The binder covered a mixed surface on a bacterial nucleotidyltransferase domain-containing protein: a helix bearing exposed leucines, neighbouring strands with both hydrophobic and acidic side chains, and the loops around them.

Target sequence: MTKVDDTLLQEMTDRLVRTFAPEQVILFGSRAWGRPDEGSDVDLYVIVSESSERPLQRARRALACLSGLQVAKDVLVRTRAEAEKFRDVYASLESQVFEKGRVLYERH

The starting design was a 72-residue minibinder that met this surface mainly through helices 1 and 3.

Starting sequence: SEEERRARFLEAADRAGNLMIQALESEEGVTPENIQKIRDVIVEMAELSGDPGYLERKLRWLDIYFRSALEN

The two are predicted to dock like this:
């Protein structure tokens, strides 16, 4: 039984950083602000400066780079512009990610 | 046993992830048949999770992956 700990989160973060060269990788959902258990998904929000890929291909690459890790996971990859569009929208995912998310990686 | 249930959950999560990767290889892979295969594994995960809210949350992610990808 694989436990989610800082080592696993760091490995997931490292893979995403190598793949996307992001501005940030942010943990959200129950593991960031809820009451996680051993079966809770790892939910990640990846912010890149820009992207020439359609969102479908970003999602595929994110899942592919995390392939083989023994954890249920979901990853959203957004450009800064896309993420900022909803940052101040009440109850949006982005407002919660920016307000309550745990930043695992930040460029600069 | 609880140990066996968790192992089956993680095995199902791996299968769902691989099906997602396959379906997302191209827009042609986004078909009702492929989406249903993923949905079936998500139902299996929800049954193994013991979390009554798991199914709804995970299906919302499925919608995010396919719907928002087509909006841009």
């Amino acid at each position: 039984m694989t436990k989610v700990d800082d080592t696993l989160l760091q490995e997931m973060t490292d893979r995403l950083v190598r793949t996307f060269a992001p501005e940030q990788v942010i943990l959200f959902g129950s593991r960031a602000w809820g009451r996680p258990d051993e079966g809770s998904d790892v939910d990640l929000y990846v912010i890149v400066s820009e992207s020439s890929e359609r969102p479908l291909q970003r999602a595929r690459r994110a899942l592919a780079c995390l392939s083989g890790l023994q954890v249920a996971k979901d990853v959203l990859v957004r450009t800064r512009a896309e993420a900022e569009k909803f940052r101040d929208v009440y109850a949006s995912l982005e407002s919660q990610v920016f307000e309550k998310g745990r930043v695992l990686y930040e460029r600069h | 046993s609880e140990e066996e249930r968790r192992a089956r959950f993680l095995e199902a999560a791996d299968r769902a992830g691989n099906l997602m990767i396959q379906a997302l290889e191209s827009e042609e892979g986004v078909t009702p048949e492929n989406i249903q295969k993923i949905r079936d594994v998500i139902v299996e995960m929800a049954e193994l999770s013991g979390d009554p809210g798991y199914l709804e949350r995970k299906l919302r992610w499925l919608d995010i992956y396919f719907r928002s990808a087509l909006e841009n």

Every structure here, and every gain, loss or tie, was computed rather than measured. Each variant was made from and compared with the baseline, the best design up to that point.

## Variant 1: p.Ile64Gln

Binder Ile64, on helix 3, rested against target Leu76. In the p.Ile64Gln variant, predicted recognition of the target was far poorer than in the baseline. No reliable bound arrangement emerged, possibly because a polar amide is a poor partner for leucine.

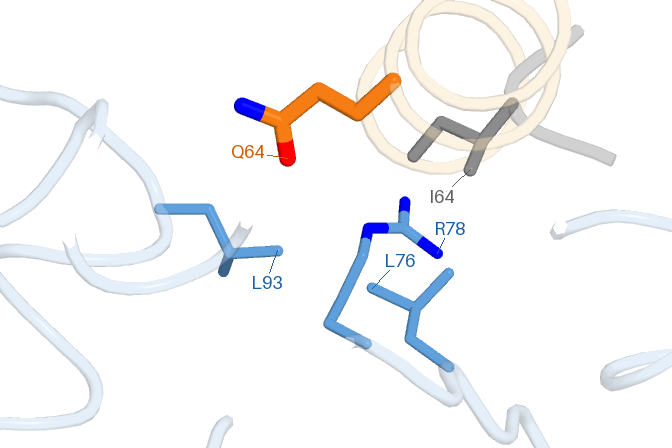
The p.Ile64Gln swap (old side chain gray, new orange) beside target Leu76, Arg78 and Leu93 (blue). Here and below, any dashes link polar atoms that lie close in one sampled model; the discussion ignores those that don't recur across predictions.

## Variant 2: p.Met20Val

Binder Met20, on helix 1, touched target Leu63. Modelled binding under p.Met20Val was impaired. Valine still reached Leu63, and binder Trp61 gained a hydrogen bond to target Asp43, so the contacts offered little explanation. Valine's weaker helix preference may have mattered.

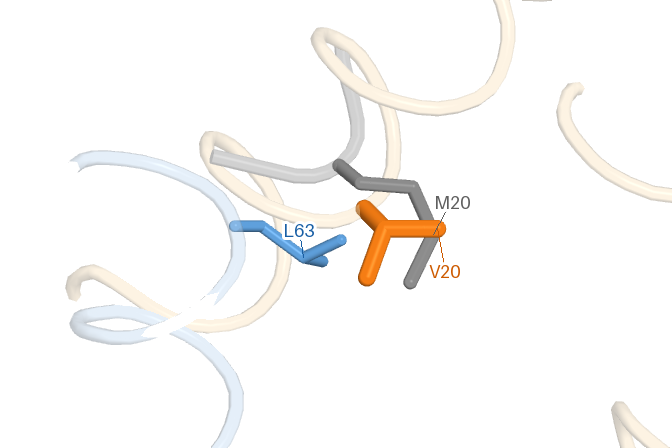
The p.Met20Val swap beside target Leu63.

## Variant 3: p.Trp61Leu

Binder Trp61, on helix 3, lay across target Phe28, Asp43, Asp74 and Leu76. Introducing p.Trp61Leu left predicted affinity about unchanged, and the swap was not kept. Leucine held only Phe28 and Asp74, but binder Ile64 and Arg67 reached target Leu93 and Phe86 respectively, perhaps compensating, although Arg67 also neared the like-charged target Arg78.

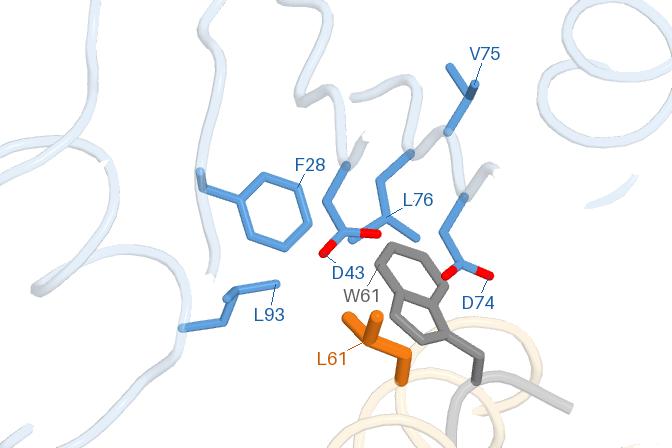
The p.Trp61Leu swap among target Phe28, Asp43, Asp74 and Leu76.

## Variant 4: p.Ile21Gln and p.Ala46Ser

Binder Ile21, on helix 1, sat against target Leu63 and Ala64, while Ala46, on helix 2, had no lasting contact. With both swaps, predicted recognition was far poorer, and the complex could not be modelled with confidence. Putting glutamine on a hydrophobic patch seemed the likelier cause, though neither swap was isolated.

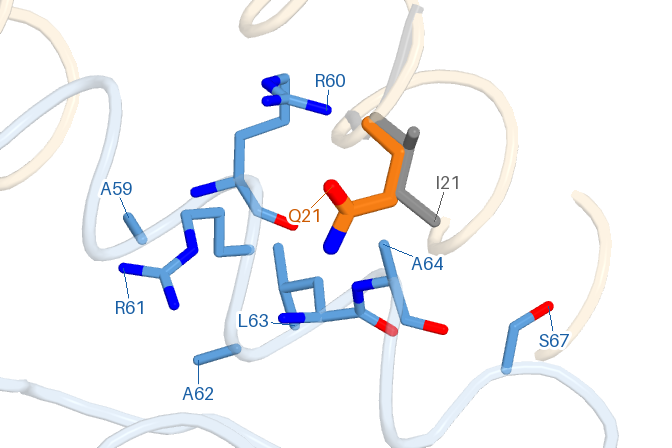
The p.Ile21Gln swap, overlaid on the earlier pose, near target Leu63 and Ala64.

## Variant 5: p.Leu24Ala

Binder Leu24, on helix 1, touched target Leu56 and Arg60 and made a backbone hydrogen bond to Gln57. Computed binding under p.Leu24Ala was improved, and this became the baseline.

Alanine kept all those contacts. Binder Phe9, Lys58 and Tyr65 gained packing against target Gly39, Asp74 and Leu56 respectively, while Tyr65 lost its hydrogen bond to the backbone of target Val75. The smaller side chain may have let the binder settle more comfortably.

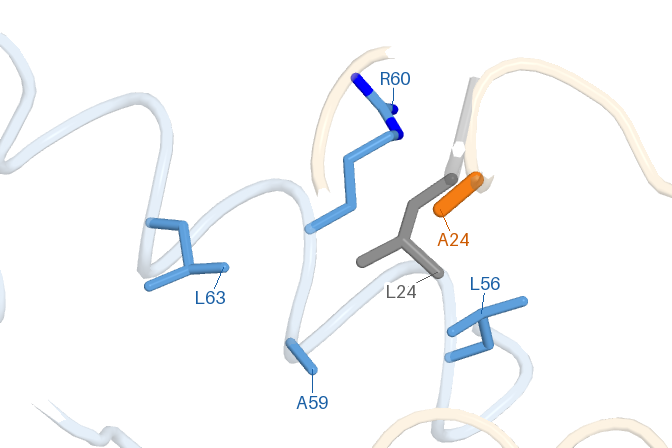
The p.Leu24Ala swap beside target Leu56, Ala59, Arg60 and Leu63.

## Variant 6: p.Trp61Leu

In the Ala24 baseline, binder Trp61 still spanned target Phe28, Asp43, Asp74 and Leu76. Introducing p.Trp61Leu decreased predicted affinity. Leucine again gave up Asp43 and Leu76, and binder Phe9 lost target Gly39. New contacts with target Ala91 and Leu93 apparently could not replace the broad indole ring in this background.

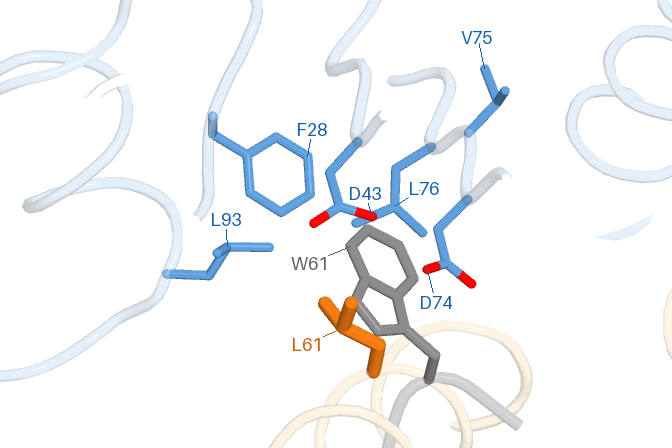
The p.Trp61Leu swap near target Phe28, Asp74, Leu76 and Leu93.

## Variant 7: p.Val30Leu

Binder Val30, in a loop, only grazed target Leu56. In the p.Val30Leu variant, modelled recognition was far poorer. Leucine made fuller contact with Leu56, but binder Tyr65 lost that partner, and packing at target Glu38 and Asp74 also fell away. The longer side chain may have displaced Tyr65 and shifted the binder.

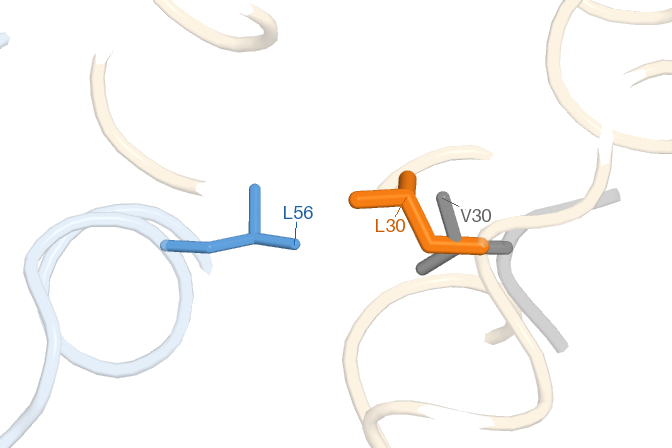
The p.Val30Leu swap beside target Leu56.

## Variant 8: p.Gly17His and p.Glu28Ser

Neither binder Gly17, on helix 1, nor Glu28, in a loop, consistently touched the target. Predicted binding under the pair was improved, and both entered the baseline.

His17 nestled against target Leu63, Ser67 and Lys73, hydrogen bonding to Ser67 and the Leu63 backbone. Binder Ser28 made no lasting contact, and Lys58 lost its packing against target Asp74 but kept the salt bridge. A polar ring filling unused space was the plausible explanation, but the swaps were never separated.

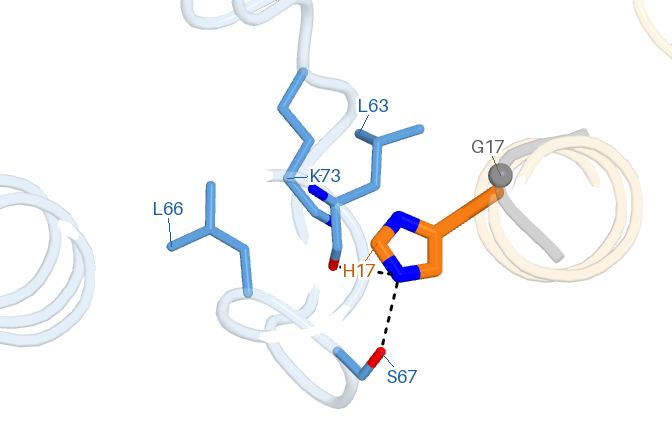
The p.Gly17His swap among target Leu63, Leu66, Ser67 and Lys73.

## Variant 9: p.Ile21Leu and p.Trp61Leu

Binder Ile21 touched target Leu63 and Ala64, and binder Trp61 now covered target Phe28, Asp74 and Leu76. Introducing both leucines decreased computed affinity. Leu21 added target Arg60, but Leu61 lost target Leu76, binder Met20 left target Leu63, and binder Ala24 lost its bond to target Gln57. Either swap could have disturbed the fit.

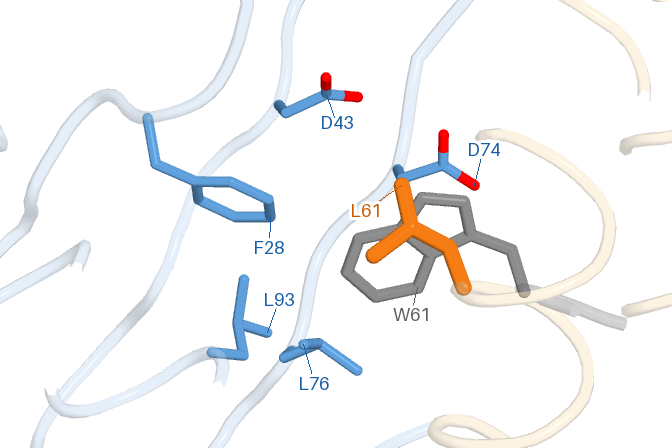
The p.Trp61Leu swap with target Phe28, Asp43, Asp74 and Leu76.

## Variant 10: p.Ala16Arg and p.Lys58Arg

Binder Ala16, on helix 1, had no regular partner, while Lys58, on helix 3, formed salt bridges with target Asp41 and Asp74. In the double variant, predicted recognition was poorer. Both arginines paired with those aspartates, and Arg58 also reached target Asp43, but binder His17 stopped packing against target Ser67. The bulky cations may have crowded the site.

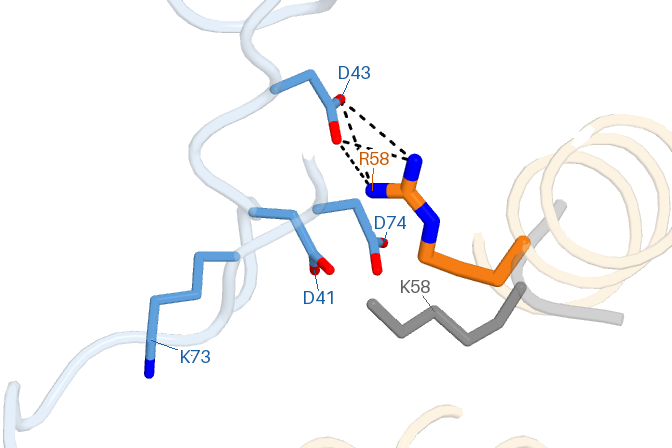
The p.Lys58Arg swap near target Asp41, Asp43, Lys73 and Asp74.

## Variant 11: p.Lys58Arg

Here only binder Lys58, the partner of target Asp41 and Asp74, changed. Modelled binding under p.Lys58Arg was severely impaired. Arginine kept both salt bridges, while binder Ser68 lost a hydrogen bond to the backbone of target Leu56. Shape seemed to matter beyond charge, though the contacts hardly explained so large a drop.

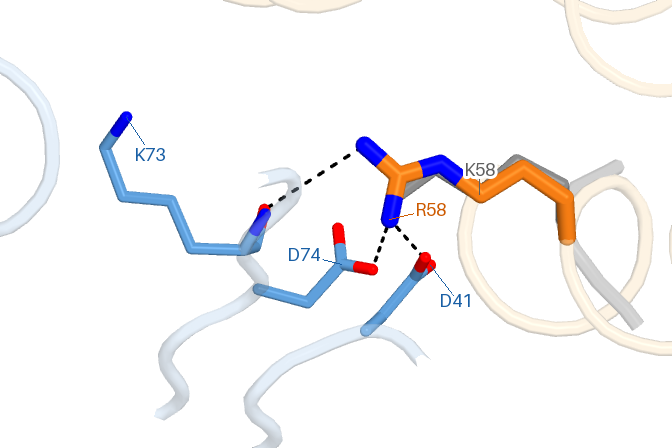
The p.Lys58Arg swap beside target Asp41, Lys73 and Asp74.

## Variant 12: p.Ala16Arg and p.Asn72Gln

Binder Ala16 lacked a steady contact, and the terminal Asn72 just brushed target Arg54. Introducing both swaps decreased expected affinity. Arg16 bridged to target Asp41 and Asp74, and Gln72 hydrogen bonded to Arg54, but binder Ser68 again lost its bond. The new polar contacts may not have repaid the cost of shedding water.

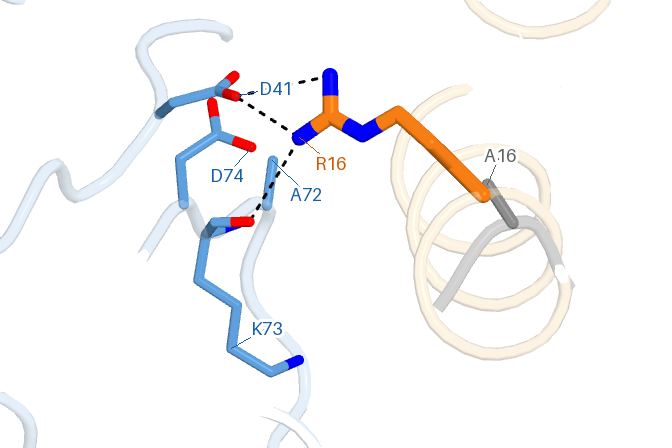
The p.Ala16Arg swap near target Asp41, Ala72, Lys73 and Asp74.

## Variant 13: p.Lys58Arg and p.Phe66Ile

Binder Lys58 paired with target Asp41 and Asp74, and Phe66, also on helix 3, leaned on target Leu56. In this variant, computed recognition was far poorer. The salt bridges survived, but binder positions 65, 66 and 68 all lost interactions with Leu56. Because p.Lys58Arg alone had fared very poorly, isoleucine's share remained unclear.

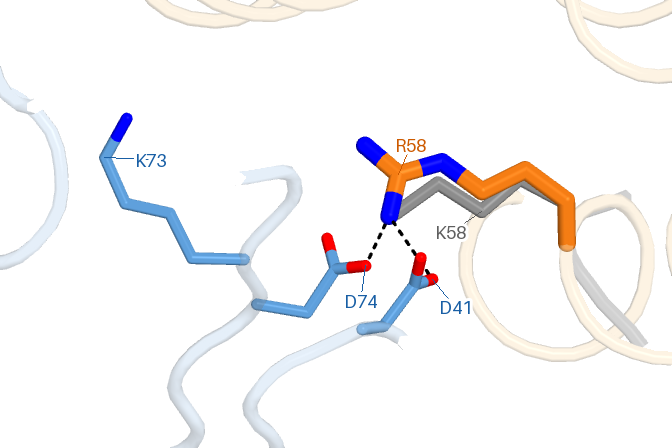
The p.Lys58Arg swap with target Asp41, Lys73 and Asp74.

## Variant 14: p.Ala16Arg

Binder Ala16, with no persistent target contact, was changed on its own. Predicted binding under p.Ala16Arg was impaired. Arginine engaged target Asp41, Asp74 and the Lys73 backbone, while binder His17 and Tyr65 lost packing against target Ser67 and Leu63 respectively. With binder Lys58 already serving those aspartates, another cation probably added too little to offset the disruption.

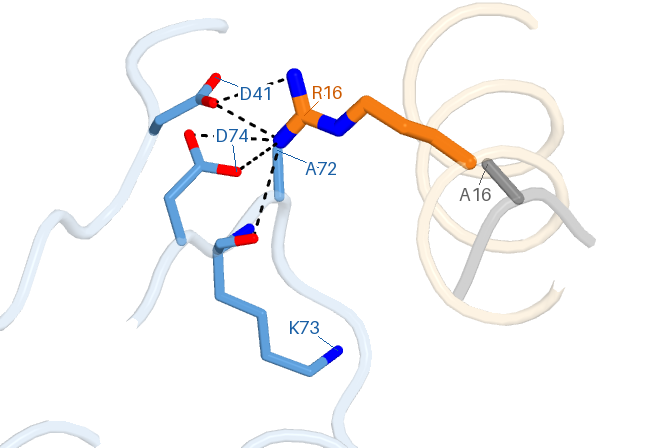
The p.Ala16Arg swap beside target Asp41, Lys73 and Asp74.

## Variant 15: p.Ile21Leu

Binder Ile21 rested on target Leu63 and Ala64. Introducing p.Ile21Leu greatly decreased predicted affinity. Leucine kept both and added target Arg60, but binder Met20 lost Leu63, and binder Tyr65 and Ser68 lost interactions with target Leu56. Different branching may have nudged the helices out of place. Why the drop was milder alongside p.Trp61Leu was unclear.

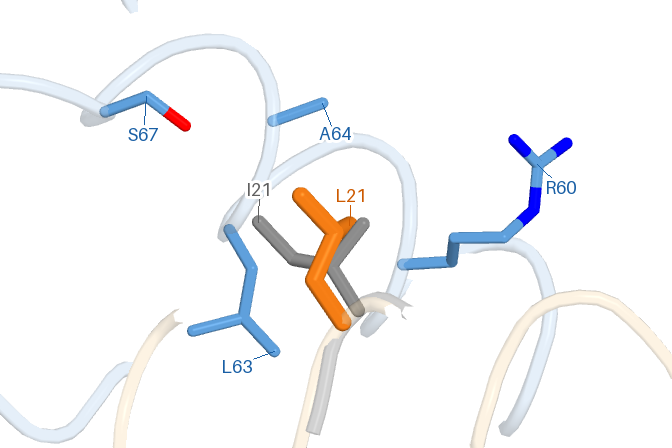
The p.Ile21Leu swap among target Arg60, Leu63, Ala64 and Ser67.

## Variant 16: p.Ile21Gln and p.Phe66Met

Binder Ile21 covered target Leu63 and Ala64, and binder Phe66 touched target Leu56. With both replaced, modelled recognition was far poorer, and no dependable pose was found. This echoed the earlier Gln21 variant and suggested a need for a nonpolar side chain there, though methionine could have contributed.

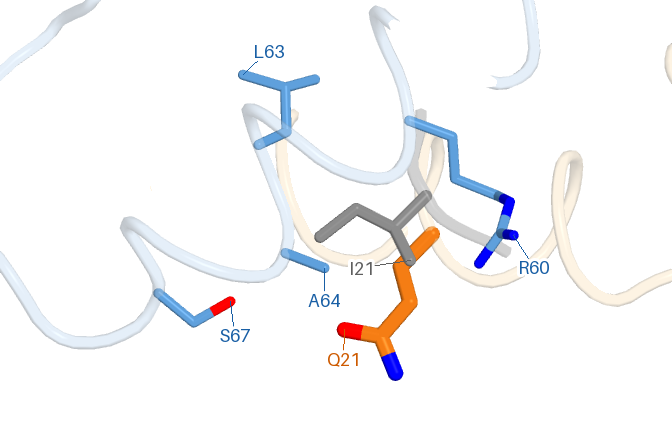
The p.Ile21Gln swap, overlaid on the earlier pose, near target Arg60, Leu63 and Ala64.

## Variant 17: p.Tyr54His and p.Phe66Gly

Binder Tyr54, on helix 3, lay against target Asp41 and hydrogen bonded to it, while binder Phe66 met target Leu56. Computed binding under the pair was severely impaired, leaving the binder's placement uncertain. Histidine may have fallen short of Asp41, and glycine may have cost both packing and helix stability.

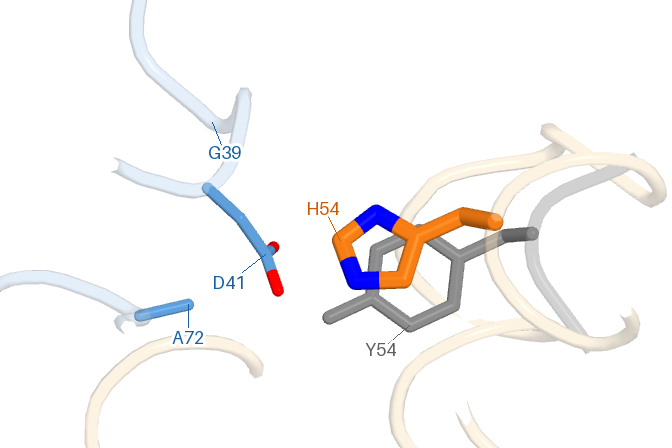
The p.Tyr54His swap, overlaid on the earlier pose, near target Gly39, Asp41 and Ala72.

## What the predictions favored

The best design was variant 8, carrying p.Leu24Ala, p.Gly17His and p.Glu28Ser. It was predicted to bind far better than the start, with a confidently modelled interface.

Final sequence: SEEERRARFLEAADRAHNLMIQAAESESGVTPENIQKIRDVIVEMAELSGDPGYLERKLRWLDIYFRSALEN

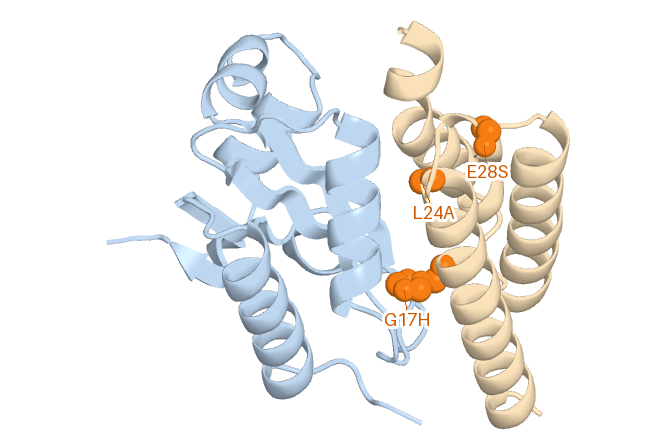
The final complex, with the target pale blue, the binder pale orange and the changed side chains as orange spheres.

Along the target helix bearing Leu56 and Leu63, the predictions favored closely fitted nonpolar binder residues: Met20, the specifically branched Ile21 and a small Ala24. Binder Tyr65, Phe66 and Ser68 gathered around Leu56, and His17, which arrived together with Ser28, supplied hydrogen bonds at target Leu63 and Ser67.

Over target Leu76, they favored the binder's broad Trp61 and hydrophobic Ile64. At the acidic patch of target Asp41 and Asp74, they preferred lysine at binder position 58, with Tyr54 retained nearby.

They argued against arginine at binder positions 16 and 58, leucine at 21 and 30, valine at 20, and glutamine on the hydrophobic patches. Added contacts, even salt bridges, often came with poorer predicted binding when existing packing was lost.